Designing a nanobody against a clostridial DUF7716 protein

The target is a DUF7716 domain-containing protein from Clostridia, possibly one domain of a longer chain.

Target sequence: MIKDKSCLFKDIIEDMKNIYLEFGDEKLIEDDDWCIYTVEEKLEPDTECYVFDYPDYDDETGEEILPEYAVKHQMKCVTTCEALQDVIANSLSQRSDLTVEQLIDAVNYYFDKIAFMEF

The site combines acidic helical residues (Asp25, Glu82, Asp86) with neighbors including Ile29, Ala89 and Tyr110, and the hydrophobic loop residues Ile114 and Phe116. The binder is a 123-residue nanobody, numbered sequentially rather than by an antibody scheme.

Starting nanobody: QVQLQESGGGLVQAGGSLRVSCAASGRYIRFYAMAWFRQAPGKEREFLAAMDRRRRTSYGDSVRGRFTISRDYAKNSVDLQLDGLRPEDTAVYYCAATPLYGFATSEEEYPYWGQGTQVTVSS

Predicted complex (target, then binder):
Amino acid sequence: MIKDKSCLFKDIIEDMKNIYLEFGDEKLIEDDDWCIYTVEEKLEPDTECYVFDYPDYDDETGEEILPEYAVKHQMKCVTTCEALQDVIANSLSQRSDLTVEQLIDAVNYYFDKIAFMEF
Amino acid sequence: QVQLQESGGGLVQAGGSLRVSCAASGRYIRFYAMAWFRQAPGKEREFLAAMDRRRRTSYGDSVRGRFTISRDYAKNSVDLQLDGLRPEDTAVYYCAATPLYGFATSEEEYPYWGQGTQVTVSS
Repeated sequence: MIKDKSCLFKDIIEDMKNIYLEFGDEKLIEDDDWCIYTVEEKLEPDTECYVFDYPDYDDETGEEILPEYAVKHQMKCVTTCEALQDVIANSLSQRSDLTVEQLIDAVNYYFDKIAFMEF
Repeated sequence: QVQLQESGGGLVQAGGSLRVSCAASGRYIRFYAMAWFRQAPGKEREFLAAMDRRRRTSYGDSVRGRFTISRDYAKNSVDLQLDGLRPEDTAVYYCAATPLYGFATSEEEYPYWGQGTQVTVSS
């Protein structure tokens, strides 16, 4: 995933779908150490997302240190790459012809139910 | 849903070793954090070991250095190697699974459980 860039959530999901379908699960999960930051509560296809590193933590206080861009724009880390990778891999292992919208539905289902959607 | 079945329990002498296994069916363990707990008679269930969906491990203090958790994706199973066994390790050993990411050490974070396998350590 290209860090330090604003993009639409659907484009992130489409890129991940294409990696899984062409190269498989192992290649998908190799692209790690990134999170999605947003100002919005919901992840919809057109949600503007900022992709960057995981939050750091202050060694002395233990407080979370967000990327400077996220702080300036009052964004929060809404999900890690690992959660998305697992939902996408799980969903596509059931049916390889799922659309980006169906994968986004599966992501929101996972966060709501703490379970993988069945297709 | 994922279904879990433990095996490999039995009677072993103090200082001995035993391997307990957890076979999963219905779902692939690749998508779950997996853990082992145990419960001795009259005690609360105790966390022993967990492995998250990226193979990171965590161990309870009472078993660190003696127990080792591992996964076998081909068999869709999770094992716990029990070394240096003591009579106080006598318990029913339970396998658990959760679709949560990260390390969950509390039993309430695991919705799926096996039936347990008895491990008895004689002095």

All structures and binding effects here are calculated, and only experiments could confirm them. Replacements are always in the nanobody. Each mutant is compared with the parent sequence, meaning the best design so far.

1. Problem: What does Arg53→Leu/Tyr101→Phe do? Solution: It is computed to be strongly unfavorable, with no reliable binding pose. In the parent, CDR2 Arg53 forms a salt bridge with target Asp86 and a hydrogen bond with target Tyr110, neither of which leucine's side chain can make. CDR3 Tyr101, which rests on target Ala83, loses only its hydroxyl. Arg53 is the likelier cause, though it is not tested alone.

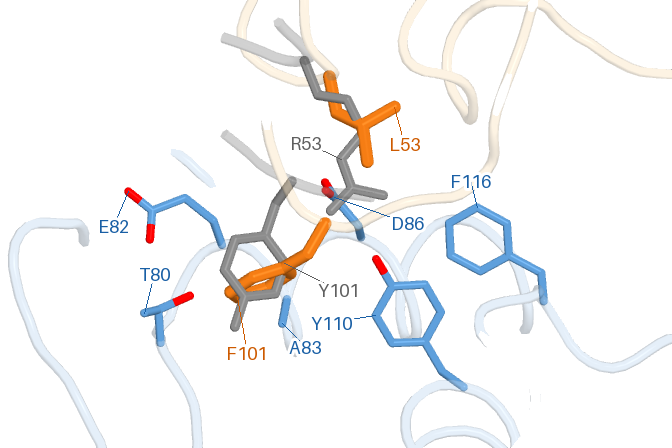
Arg53→Leu/Tyr101→Phe near target Ala83, Asp86 and Tyr110, with old side chains gray, new ones orange and target residues blue. Only one of the repeated predictions is pictured each time, with dashes for its possible hydrogen bonds; some don't hold up in repeat predictions, and the text doesn't count them.

2. Problem: How does Arg54→Pro/Arg56→Trp/Leu100→Pro fare? Solution: The predicted loss is large, and the pose becomes uncertain. CDR2 Arg54 lies against target Ile29 and Glu82, hydrogen-bonds to Gln85 and pairs with Asp86. Arg56 pairs with target Glu82, and CDR3 Leu100 touches target Ile114. Removing two positive charges probably hurts at this acidic site, and the prolines may distort the loops.

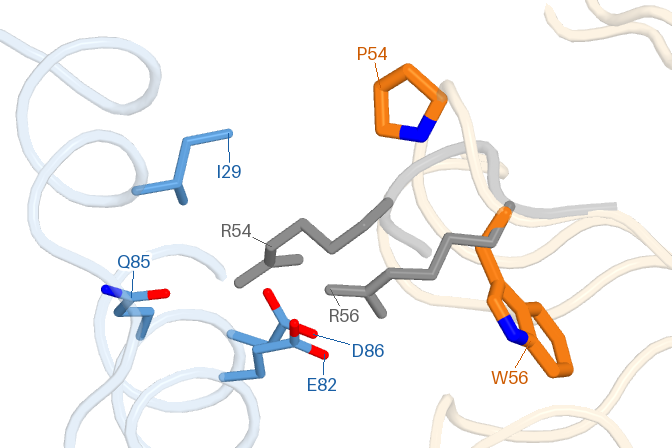
Arg54→Pro/Arg56→Trp overlaid on the parent's pose, beside target Ile29, Glu82, Gln85 and Asp86.

3. Problem: What follows from Tyr32→Phe/Gly102→Ala? Solution: A large loss is predicted, with no dependable pose. Neither CDR1 Tyr32 nor CDR3 Gly102 steadily touches the target in this parent, so contacts do not explain the result. One possibility is that CDR3 needs glycine's backbone freedom.

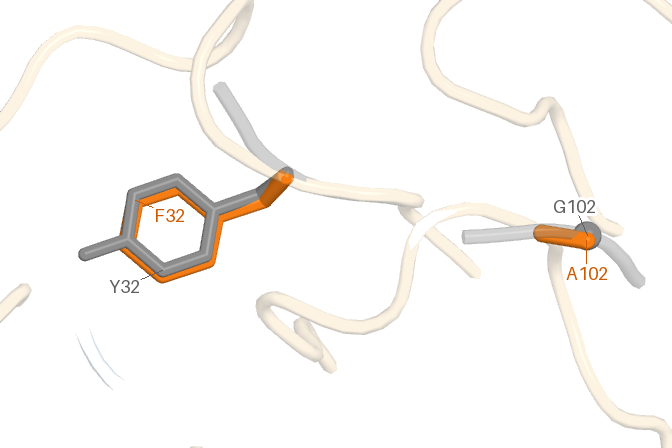
Tyr32→Phe/Gly102→Ala overlaid on the parent's pose, with no target residue close enough to draw.

4. Problem: What is the effect of Phe31→Arg/Arg56→Phe/Leu100→Phe? Solution: This mutant is computed to be unfavorable and cannot be placed with confidence. CDR1 Phe31 sits on target Ala89, Asn90 and Phe116, an uncharged patch that may suit a ring better than arginine. The Arg56 salt bridge to target Glu82 also goes, and a ring replaces the leucine beside target Ile114. Their separate effects are unknown.

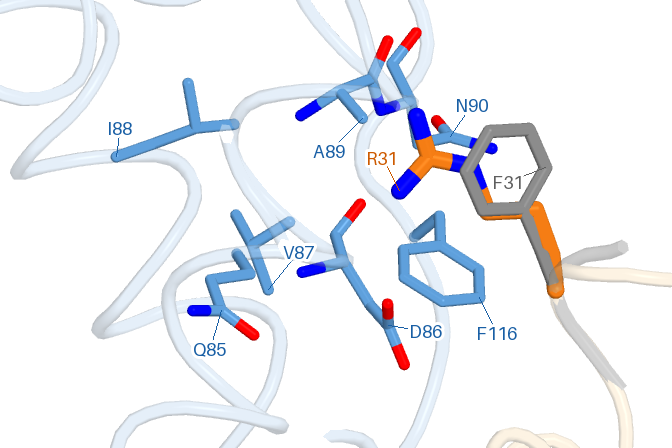
Phe31→Arg overlaid on the parent's pose, near target Asp86, Ala89, Asn90 and Phe116.

5. Problem: How does Phe31→Gln/Arg54→Lys compare? Solution: The calculation gives a large loss and no settled pose. Glutamine puts a polar amide where the ring meets target Ala89 and Phe116. Lysine keeps the charge at 54, but may be unable to reach target Gln85 and Asp86 together as arginine's broad guanidinium group does.

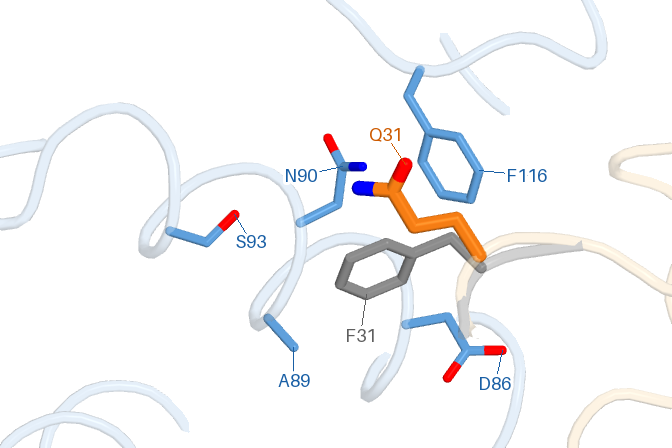
Phe31→Gln overlaid on the parent's pose, near target Ala89, Asn90 and Phe116.

6. Problem: What happens with Phe31→Leu/Ala104→Gly/Glu109→Tyr? Solution: It is computed to be very unfavorable, again without a trustworthy pose. Of these residues, only Phe31 steadily contacts the target. Leucine is hydrophobic but may cover target Ala89, Asn90 and Phe116 less fully. The two CDR3 replacements could also act through loop shape.

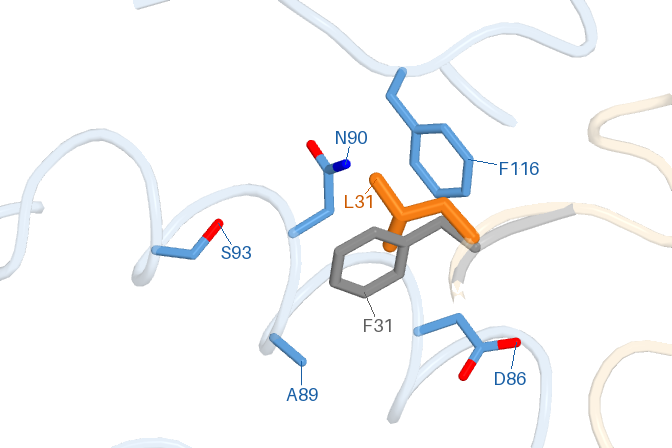
Phe31→Leu overlaid on the parent's pose, near target Ala89, Asn90 and Phe116.

7. Problem: What does Arg30→Lys/Arg53→Lys change? Solution: The predicted loss is large, and the binding mode is unresolved. CDR1 Arg30 bridges target Asp25 and Asp86, while Arg53 links target Asp86 and Tyr110. Net charge is unchanged, which suggests that arginine's reach and multiple hydrogen-bond donors matter at one or both positions.

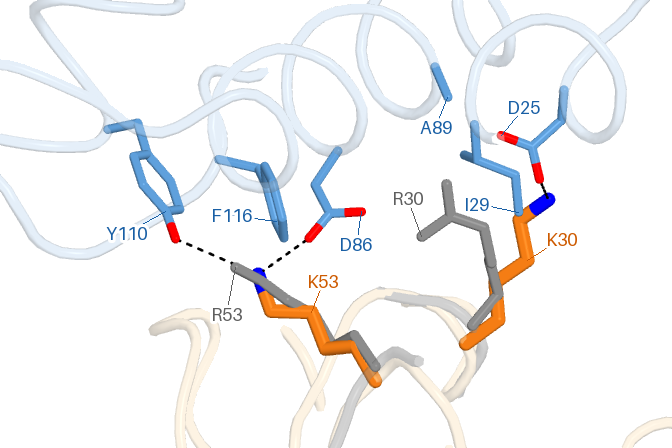
Arg30→Lys/Arg53→Lys near target Asp25, Asp86 and Tyr110.

8. Problem: The starting nanobody is still the parent, so how does Arg27→Ile/Pro99→Leu compare with it? Solution: It gives a predicted gain and becomes the parent sequence. CDR1 Ile27 gives up the salt bridge to target Glu118. In CDR3, Leu99 loses proline's backbone hydrogen bond to target Tyr110 but touches both Ile114 and Phe116, where proline met only Ile114. Elsewhere, Phe31 reaches target Asp86 and Arg55 pairs with target Glu26, while Arg56 and Leu100 lose their contacts. Broader hydrophobic packing may help, but the credit cannot be divided.

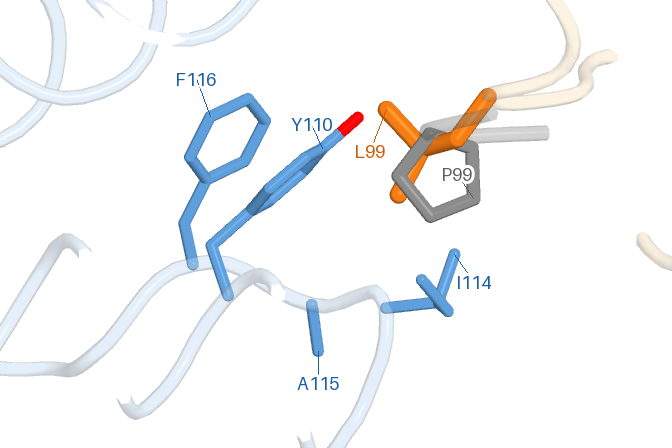
Pro99→Leu near target Tyr110, Ile114 and Phe116.

9. Problem: What results from Tyr32→Val/Arg54→Glu? Solution: A large predicted loss follows, with no reliable pose. In this parent, Tyr32 leans on target Phe116, which the shorter valine may not reach. Glutamate at 54 replaces a salt bridge with a negative charge facing target Glu82 and Asp86, so repulsion is likely.

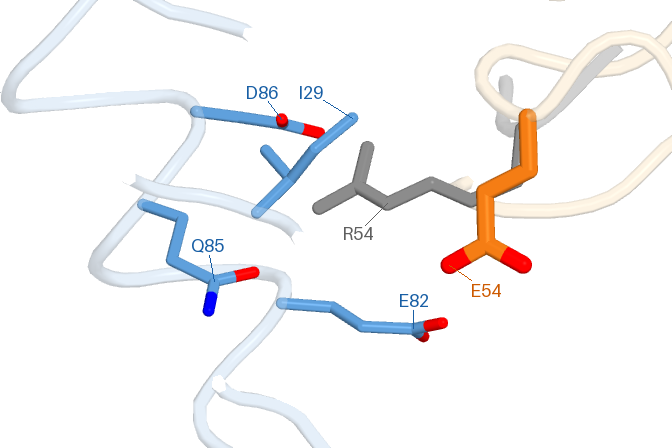
Arg54→Glu overlaid on the parent's pose, beside target Ile29, Glu82, Gln85 and Asp86.

10. Problem: How does Tyr32→Asp/Arg55→Tyr perform? Solution: It is computed to be strongly unfavorable, and its placement is uncertain. Aspartate trades the ring against target Phe116 for an acid near target Asp86. Tyrosine cannot keep the salt bridge from CDR2 Arg55 to target Glu26. Both replacements make the binder more negative, plausibly a poor match for this surface.

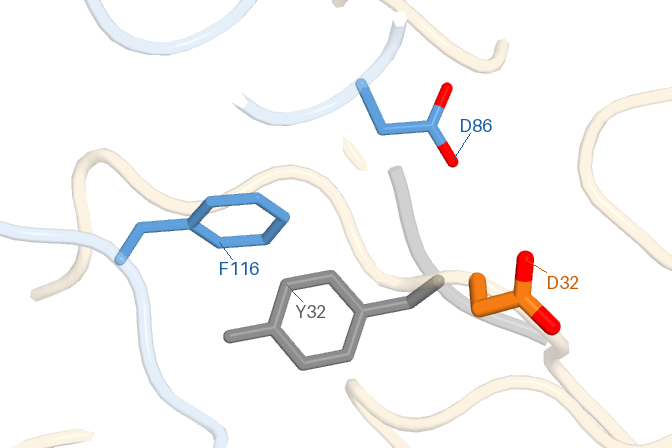
Tyr32→Asp overlaid on the parent's pose, near target Asp86 and Phe116.

11. Problem: What does Tyr28→Thr/Leu99→Pro/Tyr101→Phe do? Solution: The mutant is computed to be favorable and is carried forward. CDR1 Tyr28 only grazes target Asn90 and Ser93, and threonine makes no steady contact. Restored Pro99 regains its backbone hydrogen bond to target Tyr110 while touching both Ile114 and Phe116. Phe101 gives up tyrosine's hydrogen bonds to target Asp86 and the Glu82 backbone, and nestles against Glu82, Ala83 and Tyr110. Arg53 packing and the Arg56 and Leu100 contacts return. Phe101 is thus tolerated here, hinting that Arg53→Leu drives the loss in mutant 1.

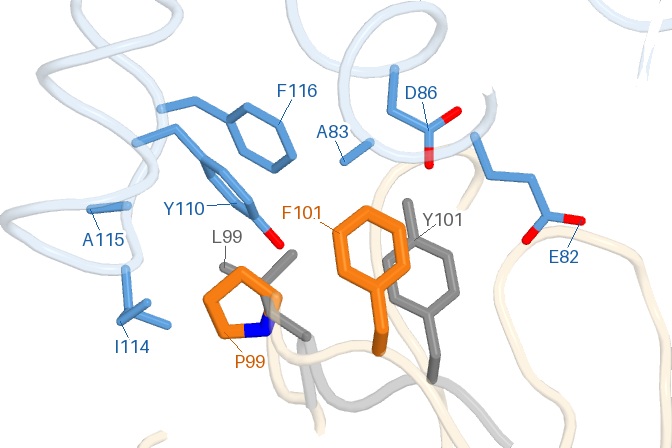
Leu99→Pro/Tyr101→Phe near target Glu82, Ala83, Tyr110, Ile114 and Phe116.

12. Problem: What is the outcome of Phe31→Leu/Leu100→Arg? Solution: The predicted loss is large, and no pose is convincing. Leucine replaces the ring spanning target Asp86, Ala89, Asn90 and Phe116, while arginine brings a charge beside hydrophobic target Ile114. Sharing Phe31→Leu with mutant 6 casts suspicion on that replacement without isolating it.

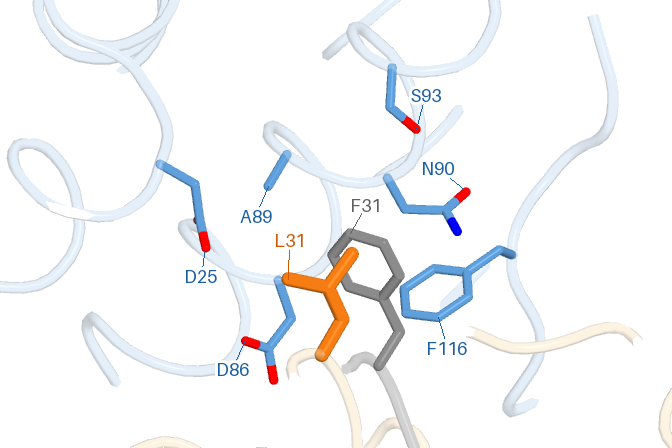
Phe31→Leu near target Asp86, Ala89, Asn90 and Phe116.

13. Problem: How does Tyr32→Leu/Leu100→Tyr fare? Solution: It is computed to be unfavorable. Leu32 loses the contact with target Phe116. Tyr100 keeps target Ile114 and adds Ala115, but Pro99 loses its hold on target Tyr110 and Ile114, and Phe101 leaves target Glu82. The larger ring may shift CDR3, costing more than it adds.

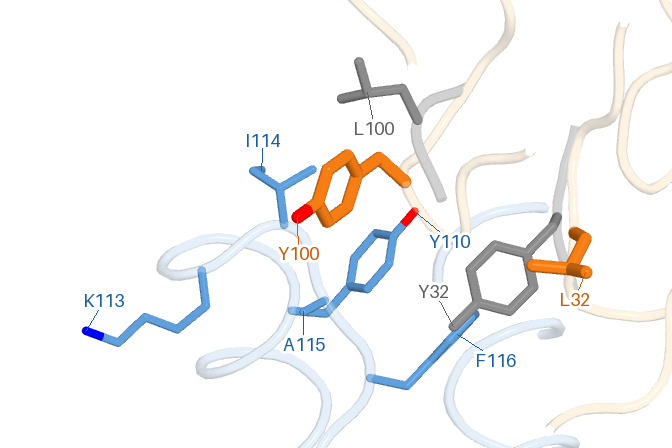
Tyr32→Leu/Leu100→Tyr near target Tyr110, Ile114, Ala115 and Phe116.

14. Problem: What comes of Arg30→His/Phe31→Leu/Ala104→Gly? Solution: A large loss is predicted, with the pose left in doubt. Histidine is shorter than arginine and mostly neutral, so it is unlikely to bridge target Asp25 and Asp86. The neighboring ring on target Ala89 and Phe116 goes too, whereas Ala104 has no steady contact to lose.

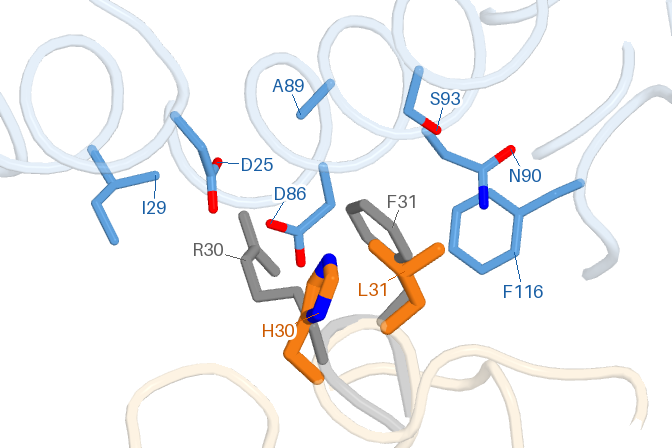
Arg30→His/Phe31→Leu overlaid on the parent's pose, near target Asp25, Asp86, Ala89 and Phe116.

15. Problem: What is the effect of Tyr32→Phe/Arg53→Lys/Arg56→Lys? Solution: The result is a predicted loss. Phe32 still touches target Phe116, and Phe101 gains a contact with target Asp86. Lys53 keeps the bonds to target Asp86 and Tyr110 but no longer packs against Asp86, and Lys56 loses the salt bridge to target Glu82. The lysines are the likelier cause. Since Phe32 and Lys53 permit a pose here, Gly102→Ala and Arg30→Lys look more suspect in mutants 3 and 7, although the parent differs.

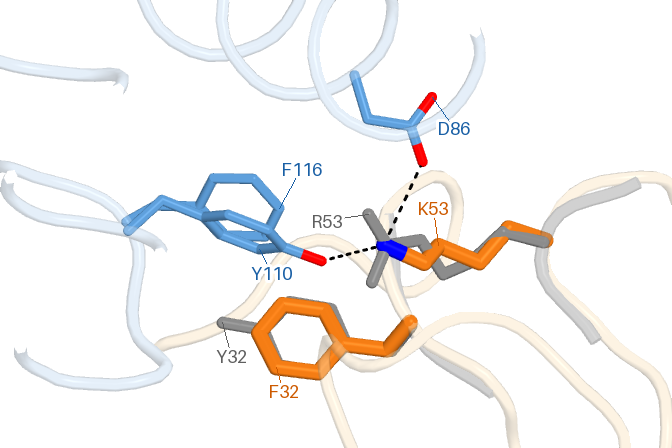
Tyr32→Phe/Arg53→Lys near target Asp86, Tyr110 and Phe116.

16. Problem: How does Leu100→Met/Phe101→Asn compare? Solution: It is computed to be favorable and becomes the parent sequence. Met100 only brushes target Tyr110 and Ile114, where leucine rests on Ile114. Asn101 exchanges the ring's packing on target Glu82, Ala83 and Tyr110 for a backbone hydrogen bond to Tyr110. A smaller polar residue may fit better beside the acidic helix, but neither replacement is tested alone.

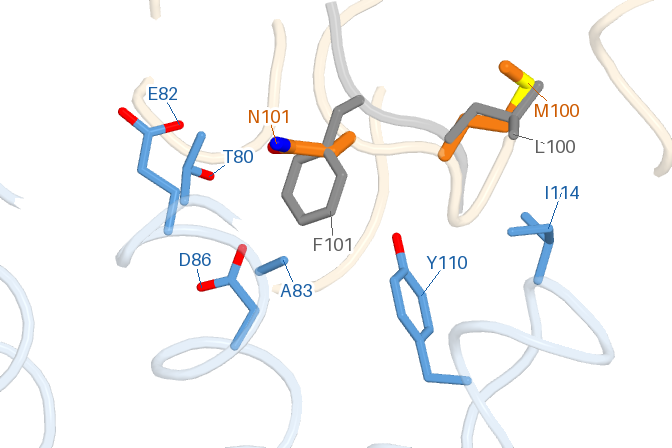
Leu100→Met/Phe101→Asn near target Glu82, Ala83, Tyr110 and Ile114.

Mutant 16 is the best design overall, with a confidently modelled interface and a large predicted gain over the start. It carries Arg27→Ile/Tyr28→Thr/Leu100→Met/Tyr101→Asn.

Final nanobody: QVQLQESGGGLVQAGGSLRVSCAASGITIRFYAMAWFRQAPGKEREFLAAMDRRRRTSYGDSVRGRFTISRDYAKNSVDLQLDGLRPEDTAVYYCAATPMNGFATSEEEYPYWGQGTQVTVSS

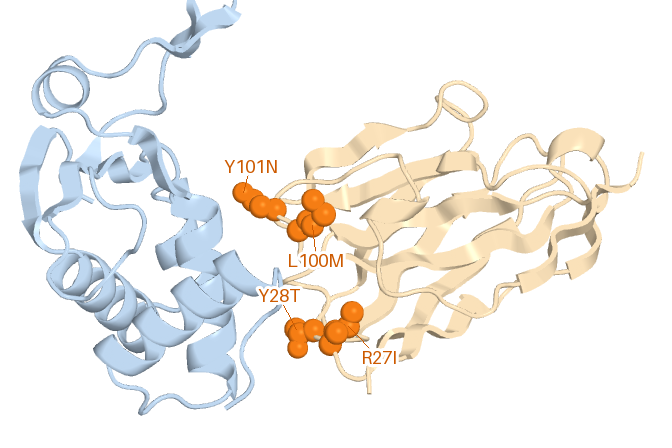
The final complex, with the target pale blue, the nanobody pale orange and side chains that differ from the start as orange spheres.

Because every mutant combines replacements, the lessons for single positions are inferences. The predictions favor arginines at binder positions 30, 53 and 54, converging on target Asp86 and reaching Asp25, Tyr110 and Gln85 respectively, with Arg56 paired to target Glu82. They favor aromatic rings at 31 and 32 against target Phe116, with Phe31 also covering Ala89 and Asn90. In CDR3, they favor Pro99 against target Ile114 and Phe116, and backbone hydrogen bonds from 99 and 101 to target Tyr110. Position 100 does best with leucine or methionine, 101 needs no ring, and the original contacts at 27 and 28 appear dispensable.

The predictions argue against replacing the four key arginines, even with lysine, and against adding acids near target Glu82 and Asp86. They also discourage removing the rings at 31 and 32, placing proline, a ring or a charge at 100 and, more tentatively, changing Gly102.